# Editing an antibody Fv against a BlaI/MecI/CopY family regulator

Target, a BlaI/MecI/CopY family transcriptional regulator from Bacillota, possibly a single domain: MPNRYGLSDTELEIMEMIWSSQCPIYFNQILDFFNNNGKDWKKQTLHTHLSHLIEKGALDCKNEGRKKAYFPKLTREQLTQRYAKSFLNNAFNGSLNLFLSSLTGNKKDCTQEELDELRDFLNKD

Starting Fv, numbered sequentially along each chain: VH: EVQLVESGGGLVQPGGSLRLSCAASGYDFDSDDMHWVRQAPGKGLEWVARVIPKFKLTSYNQKFKGRFTLSVDNSKNTAYLQMNSLRAEDTAVYYCARLLGGWWGQGTLVTVSS VL: DIQMTQSPSSLSASVGDRVTITCRSSQSISHSGYRNYFHWYQQKPGKAPKLLIYTTSNLASGVPSRFSGSGSGTDFTLTISSLQPEDFATYFCSQGHNDPLTFGQGTKVEIK

Computed backbone of the complex, before any changes:
Amino acid sequence: MPNRYGLSDTELEIMEMIWSSQCPIYFNQILDFFNNNGKDWKKQTLHTHLSHLIEKGALDCKNEGRKKAYFPKLTREQLTQRYAKSFLNNAFNGSLNLFLSSLTGNKKDCTQEELDELRDFLNKD
Amino acid sequence: EVQLVESGGGLVQPGGSLRLSCAASGYDFDSDDMHWVRQAPGKGLEWVARVIPKFKLTSYNQKFKGRFTLSVDNSKNTAYLQMNSLRAEDTAVYYCARLLGGWWGQGTLVTVSS
Amino acid sequence: DIQMTQSPSSLSASVGDRVTITCRSSQSISHSGYRNYFHWYQQKPGKAPKLLIYTTSNLASGVPSRFSGSGSGTDFTLTISSLQPEDFATYFCSQGHNDPLTFGQGTKVEIK
């Protein structure tokens, strides 16, 4: 089930660990944590989750000798923003008016001024 | 106000053990890494270890792994550094710190001498 | 391990001088802005270090604007644009990108 970040529940658990540290987190630290807390993952299982997070652009890694260090590519807020923009583009062709019509069932509930304010807010990065 | 207070330093003979404490207050203990950094008299800074308190994940400078163990008691907002098999070269002021936030404790002196 | 080498080891300067301290890392440190943990600290005698600059170029809270940082890759610089009497201290660079975290050997700034 996707959350507001567009991640699986397991992917979010991993990212919450990554976002909680200001220093690199290594593969074995992640694996050991989850296996000490009720998982029974082989290395390949964790590698698959980390690869998906990298493919989604939420996580990045670098080599330090034979170890991999993992760090976030996006903040929680940036990832939420990207997911919301992708959803708007895919479901409503980037139309804020169409999106608000779907939520309210009719454009009568939103003034053009309110739509302009929302548009301006969304265009501030 | 963020405060970090080290304690447990003192004089110990070579081969001895000592446990340092770092009591944290004024912030959410689980929200940031906690580091131990030491400074020998007249020398520079040397990183010892860190913990991510929320996940109890520790990392050590390999120079000290096997002799030094870092742990946390989240209910007391306190980190502990257990130091075993101490040597004269371990003589230093030991700081606990939130490095990226820039908060350091006052330091506690450990002296290893016959 | 990433070794951090500062230059110079010490310097003497007059109030008002521009002071530059360099730090070179033995390996490239990522400078992407989200895991680039290159920092500068100031330490006065008998005191704990104090954060001056984090993530290469950002001033820590309460740090005067005469301090600035720059650099990328392996070469980093701390600049004090107009030295003040309270800037007498030892300055350390650090990297927090790779374990073990490492510090430069320090640069002692003395006022003539």

All structures and binding outcomes here are predictions from modeled interfaces, not measurements.

## The loops around target E16 to C23

The first mutant was VH F55W, in CDR-H2. F55 packed against target E16, M17, S20 and F33, all helical residues. In summary, predicted binding moved in neither direction, and the starting design remained the baseline. W55 covered the same residues, while VL R35 gained a hydrogen bond to the target W19 backbone. The patch seemed to accommodate a larger ring without rewarding it.

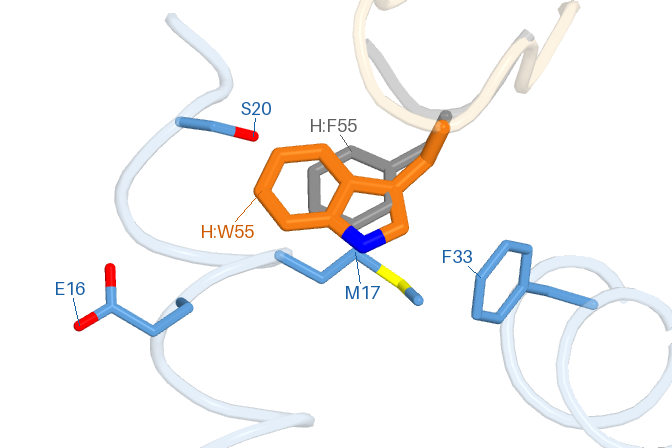
VH F55W beside target E16, M17, S20 and F33, with the old side chain gray, the new one orange and target residues blue. Only one of the repeated predictions is pictured each time, with dashes for its possible hydrogen bonds; the text goes by what most predictions agree on, which may be fewer bonds.

VH S31L changed a CDR-H1 serine that only grazed target S20. The edit was predicted to be binding-neutral and was not kept. L31 hydrogen-bonded to S20 through its backbone, which requires no particular side chain. Nearby, VH D33 and L100 gained contacts while VH I52 and F55 lost some, perhaps an even trade.

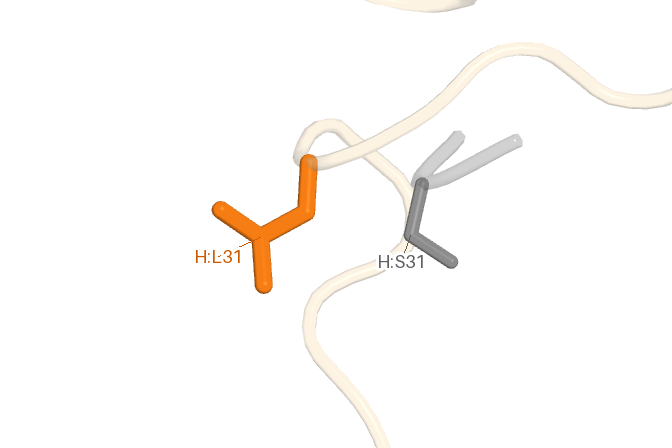
Close-up of VH S31L, with no target residue near enough to be drawn.

VL R35F replaced a CDR-L1 arginine that hydrogen-bonded to the target S21 backbone and lay against P72. The model flagged it as probably indistinguishable from the baseline, which stood. The Fv took a different pose, with F35 just brushing target Q22 and C23. Phenylalanine cannot make arginine's side-chain hydrogen bonds, but the changed pose obscured what they had been worth.

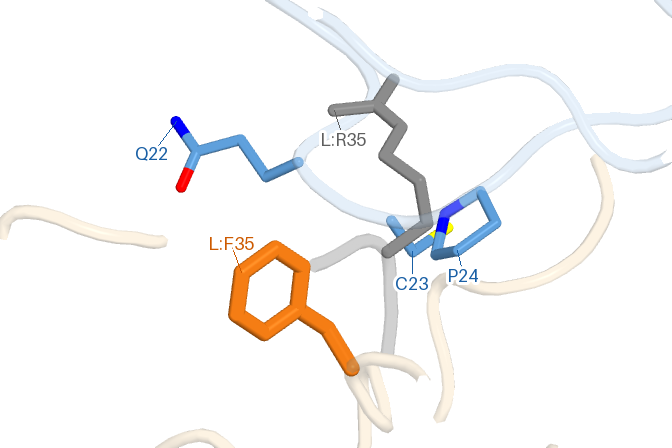
VL R35F near target Q22, C23 and P24, with the old binder overlaid on the new pose.

VH K54Q removed a positive charge in CDR-H2 that had only glancing contact with target S20. This variant was dropped, as it was predicted to bind far worse. No reliable pose emerged, and the lysine's slight contact did not explain so large an effect.

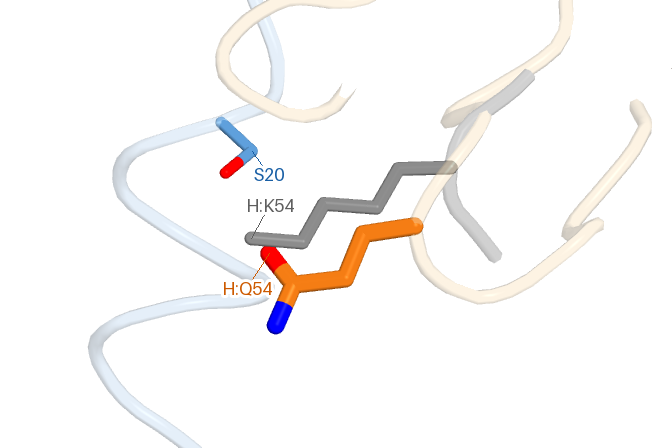
VH K54Q beside target S20.

VH H35K altered a CDR-H1 histidine that scarcely reached target C23. In the model it rendered the binder less sticky, and it was discarded. K35 only skimmed target Q22. VH D33 gained packing there but lost its hydrogen bond to S21, and VH F55 lost contact with S20. Position 35 usually lies partly buried near the VH–VL junction, where a flexible, charged lysine may have unsettled its neighbors.

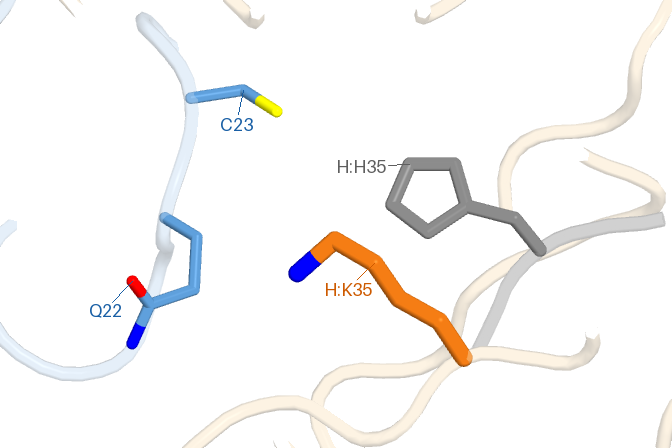
VH H35K near target Q22 and C23.

## The light chain and the target's loops and strands

VL D99G removed a CDR-L3 side chain from a residue that packed on target Y26 and hydrogen-bonded to it through the backbone. The predicted shift in binding was essentially none, so the baseline held. G99 made a backbone hydrogen bond to target E64 instead. VL H31 reached target F71, while VH R50 let go of C23 and P24. The more flexible loop apparently exchanged one set of contacts for a comparable one.

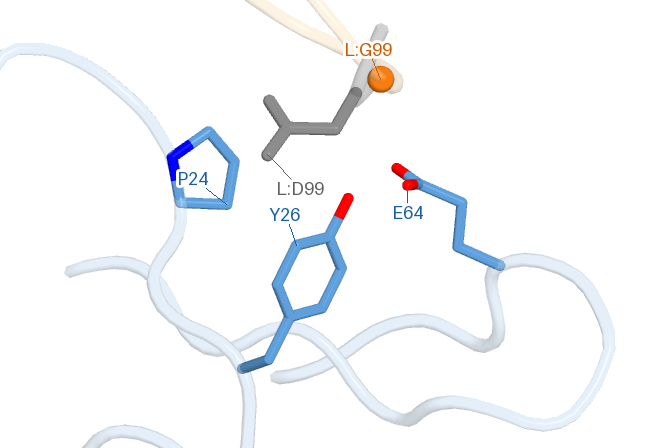
VL D99G with target P24, Y26 and E64.

VL H31F changed a CDR-L1 histidine that had no consistent contact with the target. It was a predicted gain for binding and became the baseline. F31 packed against target P24 and the strand residues K62 and F71. A proline ring, a lysine's aliphatic stem and a phenyl ring together offer a nonpolar surface, which probably suited phenylalanine better than polar histidine. VH D32 also gained a hydrogen bond and packing with target Q22.

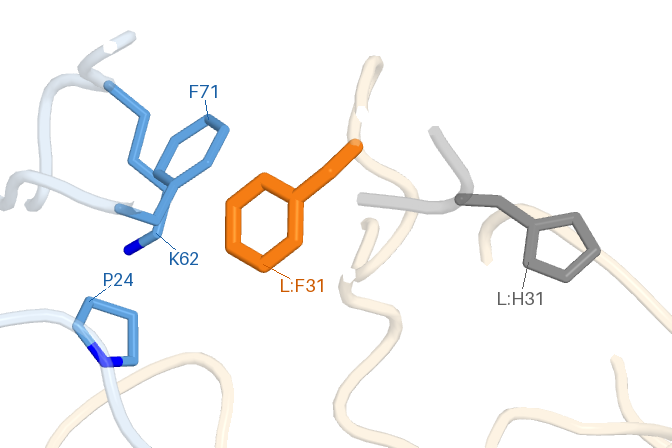
VL H31F with target P24, K62 and F71, the old binder overlaid on the new pose.

VL L101Y enlarged a CDR-L3 leucine that rested on target C23. It was flagged as probably looser than the baseline and set aside. Y101 still touched C23, but VH D33 lost contacts with target S20 and Q22, and VH L57 traded Q29 for F33. The bulkier ring may have nudged the neighboring heavy chain out of position.

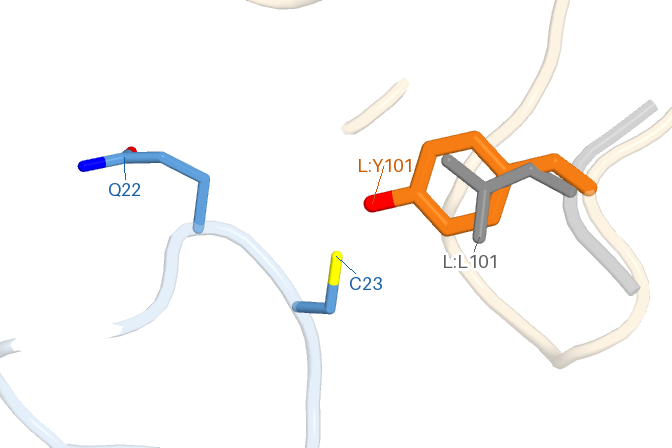
VL L101Y beside target Q22 and C23.

## CDR-H2 against the target's helices

VH L57Y replaced a leucine lying against target M17 and Q29. This variant was rejected, with binding predicted to be far worse. Y57 kept both contacts, reached target F33 and hydrogen-bonded to Q29. However, VH D33 lost its hydrogen bond to S21 and VH D32 left Q22, where VH D33 and L99 formed new bonds. Fitting the ring may have displaced CDR-H1, although these changes did not fully explain the size of the loss.

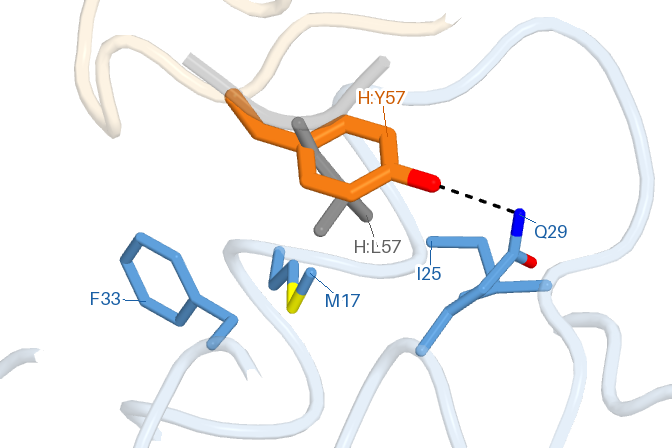
VH L57Y among target M17, I25, Q29 and F33.

## Across the heavy- and light-chain loops

The next mutant was VL F31G + VL R35N + VL N98S. F31 had packed on target P24, K62 and F71. R35 had bonded to the target W19 and S21 backbones and touched P72, while N98 had bonded to K62 and touched E64. Together the edits left the binder less sticky in the model, and none was kept. G31 had no lasting contact, N35 lay against target F71, and S98 only grazed Y26, K62 and E64. VL Y34 also lost target K73 and L74. Shortening these side chains probably stripped away useful packing, but no single edit could be blamed.

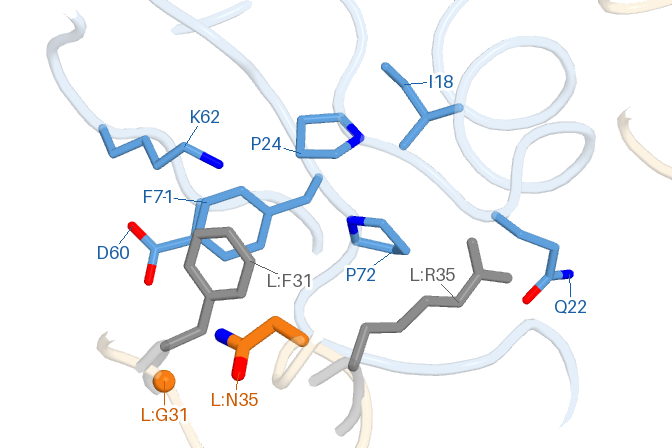
VL R35N and VL F31G with target residues including P24, K62, F71 and P72.

VH R50N + VL Y34H + VL R35Y altered both chains. R50 had hydrogen-bonded to target S21 and the P24 backbone and packed on C23. Y34 had lain along target P72 to T75, and R35 had held the W19 and S21 backbones and touched P72. Predicted binding went sharply downward, leaving the baseline in place. The model could not settle on a pose. Losing the arginines' long-reaching hydrogen-bond donors along with the tyrosine's broad face was a plausible cause, though their shares could not be separated.

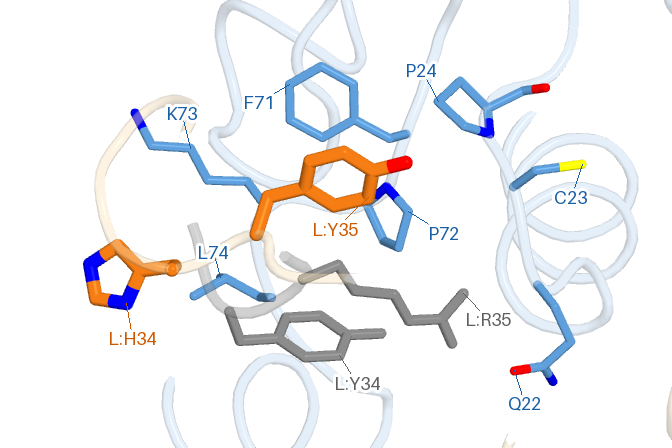
VL R35Y and VL Y34H near target Q22 to P24 and F71 to L74.

VH F55Y + VL G96A + VL N98S came next. F55 had packed on target E16, M17 and F33, G96 had skimmed C23 and P24, and N98 had bonded to K62 and touched E64. The combination was a computed gain for binding and became the baseline. Y55 kept its packing on M17 and F33 and added a hydrogen bond to the M17 backbone. A96 remained marginal, S98 bonded to target E64, and VH D32 lost Q22. The tyrosine hydroxyl may have helped, or alanine may have stiffened CDR-L3, but neither was tested alone. N98S had also appeared in a losing combination, so its own effect stayed unknown.

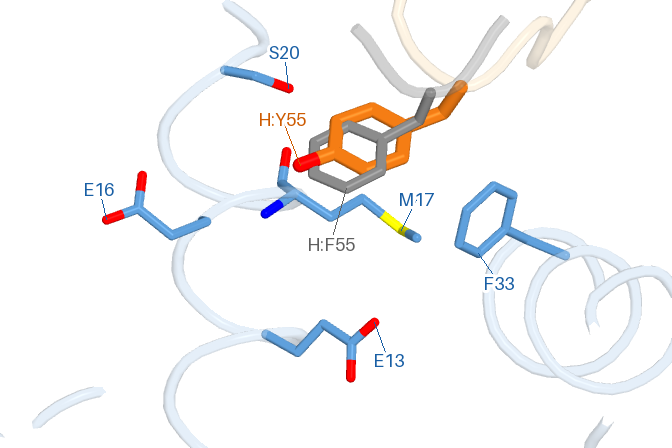
VH F55Y with target E13, E16, M17, S20 and F33.

## Around target K62 and S21

VL H97F replaced a CDR-L3 histidine that packed on target K62 and formed hydrogen bonds with it. The prediction flagged it as probably no different from the baseline, and it was not carried forward. F97 lost those bonds but packed on both K62 and F71, while VH D32 and L100 gained bonds to target Q22. The gains seemed to offset the lost polar contact.

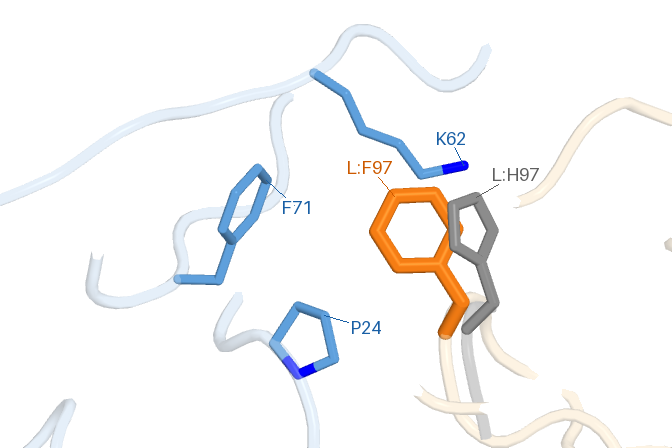
VL H97F with target P24, K62 and F71.

VH I52L changed a CDR-H2 isoleucine that packed on target S21 and I25. This variant was a keeper, predicted to bind better, and it became the baseline. L52 lay against target S20 and S21, and VH L57 took over the contact with I25. VL Y37 and L101 lost their packing on target C23. The two isomers differ in where they branch, so the benefit probably came from a better shape match.

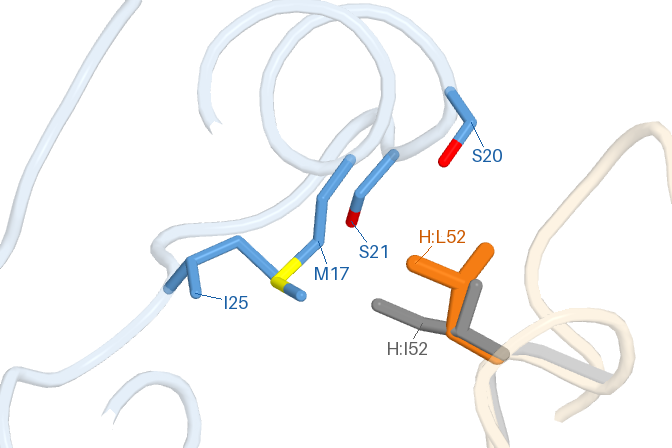
VH I52L with target M17, S20, S21 and I25.

VH K56G removed a CDR-H2 lysine with no stable target contact. It made the modeled binder no more or less sticky, and the baseline stayed. G56 made no stable contact either, suggesting that this side chain mattered little to the interface.

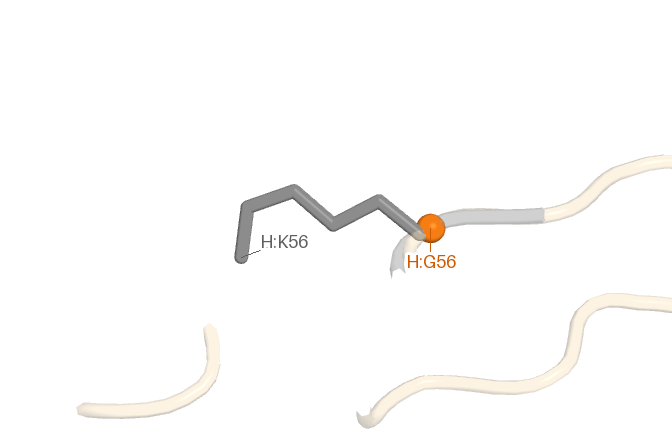
Close-up of VH K56G, with no target residue within drawing range.

## What the target wants from a binder

The best design carried VH I52L + VH F55Y + VL H31F + VL G96A + VL N98S. It was predicted to bind far better than the start, with moderate confidence in the modeled interface.

Its sequence: VH: EVQLVESGGGLVQPGGSLRLSCAASGYDFDSDDMHWVRQAPGKGLEWVARVLPKYKLTSYNQKFKGRFTLSVDNSKNTAYLQMNSLRAEDTAVYYCARLLGGWWGQGTLVTVSS VL: DIQMTQSPSSLSASVGDRVTITCRSSQSISFSGYRNYFHWYQQKPGKAPKLLIYTTSNLASGVPSRFSGSGSGTDFTLTISSLQPEDFATYFCSQAHSDPLTFGQGTKVEIK

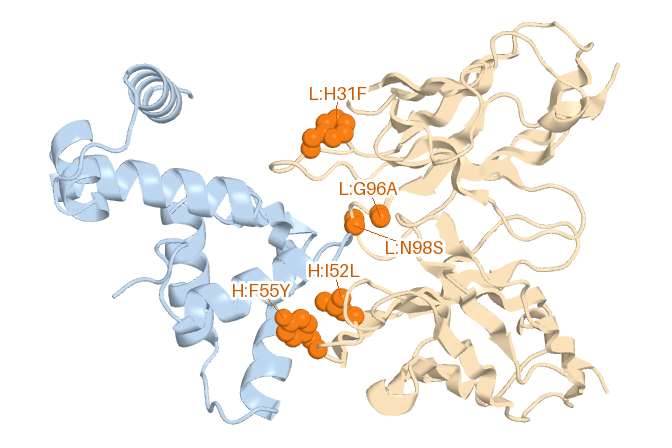
The final complex, with the target pale blue, the binder pale orange and side chains that differ from the start as orange spheres.

The predictions favored a binder that gripped the target's S21 to Y26 loop with hydrogen bonds and packed on either side. VH D33, VH R50 and VL R35 supplied polar side chains to that loop, largely to its backbone, and VL D99 bonded to Y26. VH L100 and VL Y37 lay against target Q22.

On the helical side, the models favored an aromatic ring at VH 55 against target M17 and F33, leucines at VH 52 and 57, and hydrogen bonds from VH T58 and S59 to target Q29. On the other side, VL Y34 covered target P72 to T75, VL 97 accepted histidine or phenylalanine against K62, and VL S98 touched E64. Phenylalanine at VL 31 gave a predicted gain when it met target P24, K62 and F71, although that packing was not among the final model's main contacts.

The predictions argued against tyrosine at VH 57 or VL 101, lysine at VH 35, glutamine at VH 54, and replacing several contacting side chains in ways that included CDR-L1. They favored filling an unused nonpolar patch or refining a side chain's shape over adding bulk where a leucine already fitted.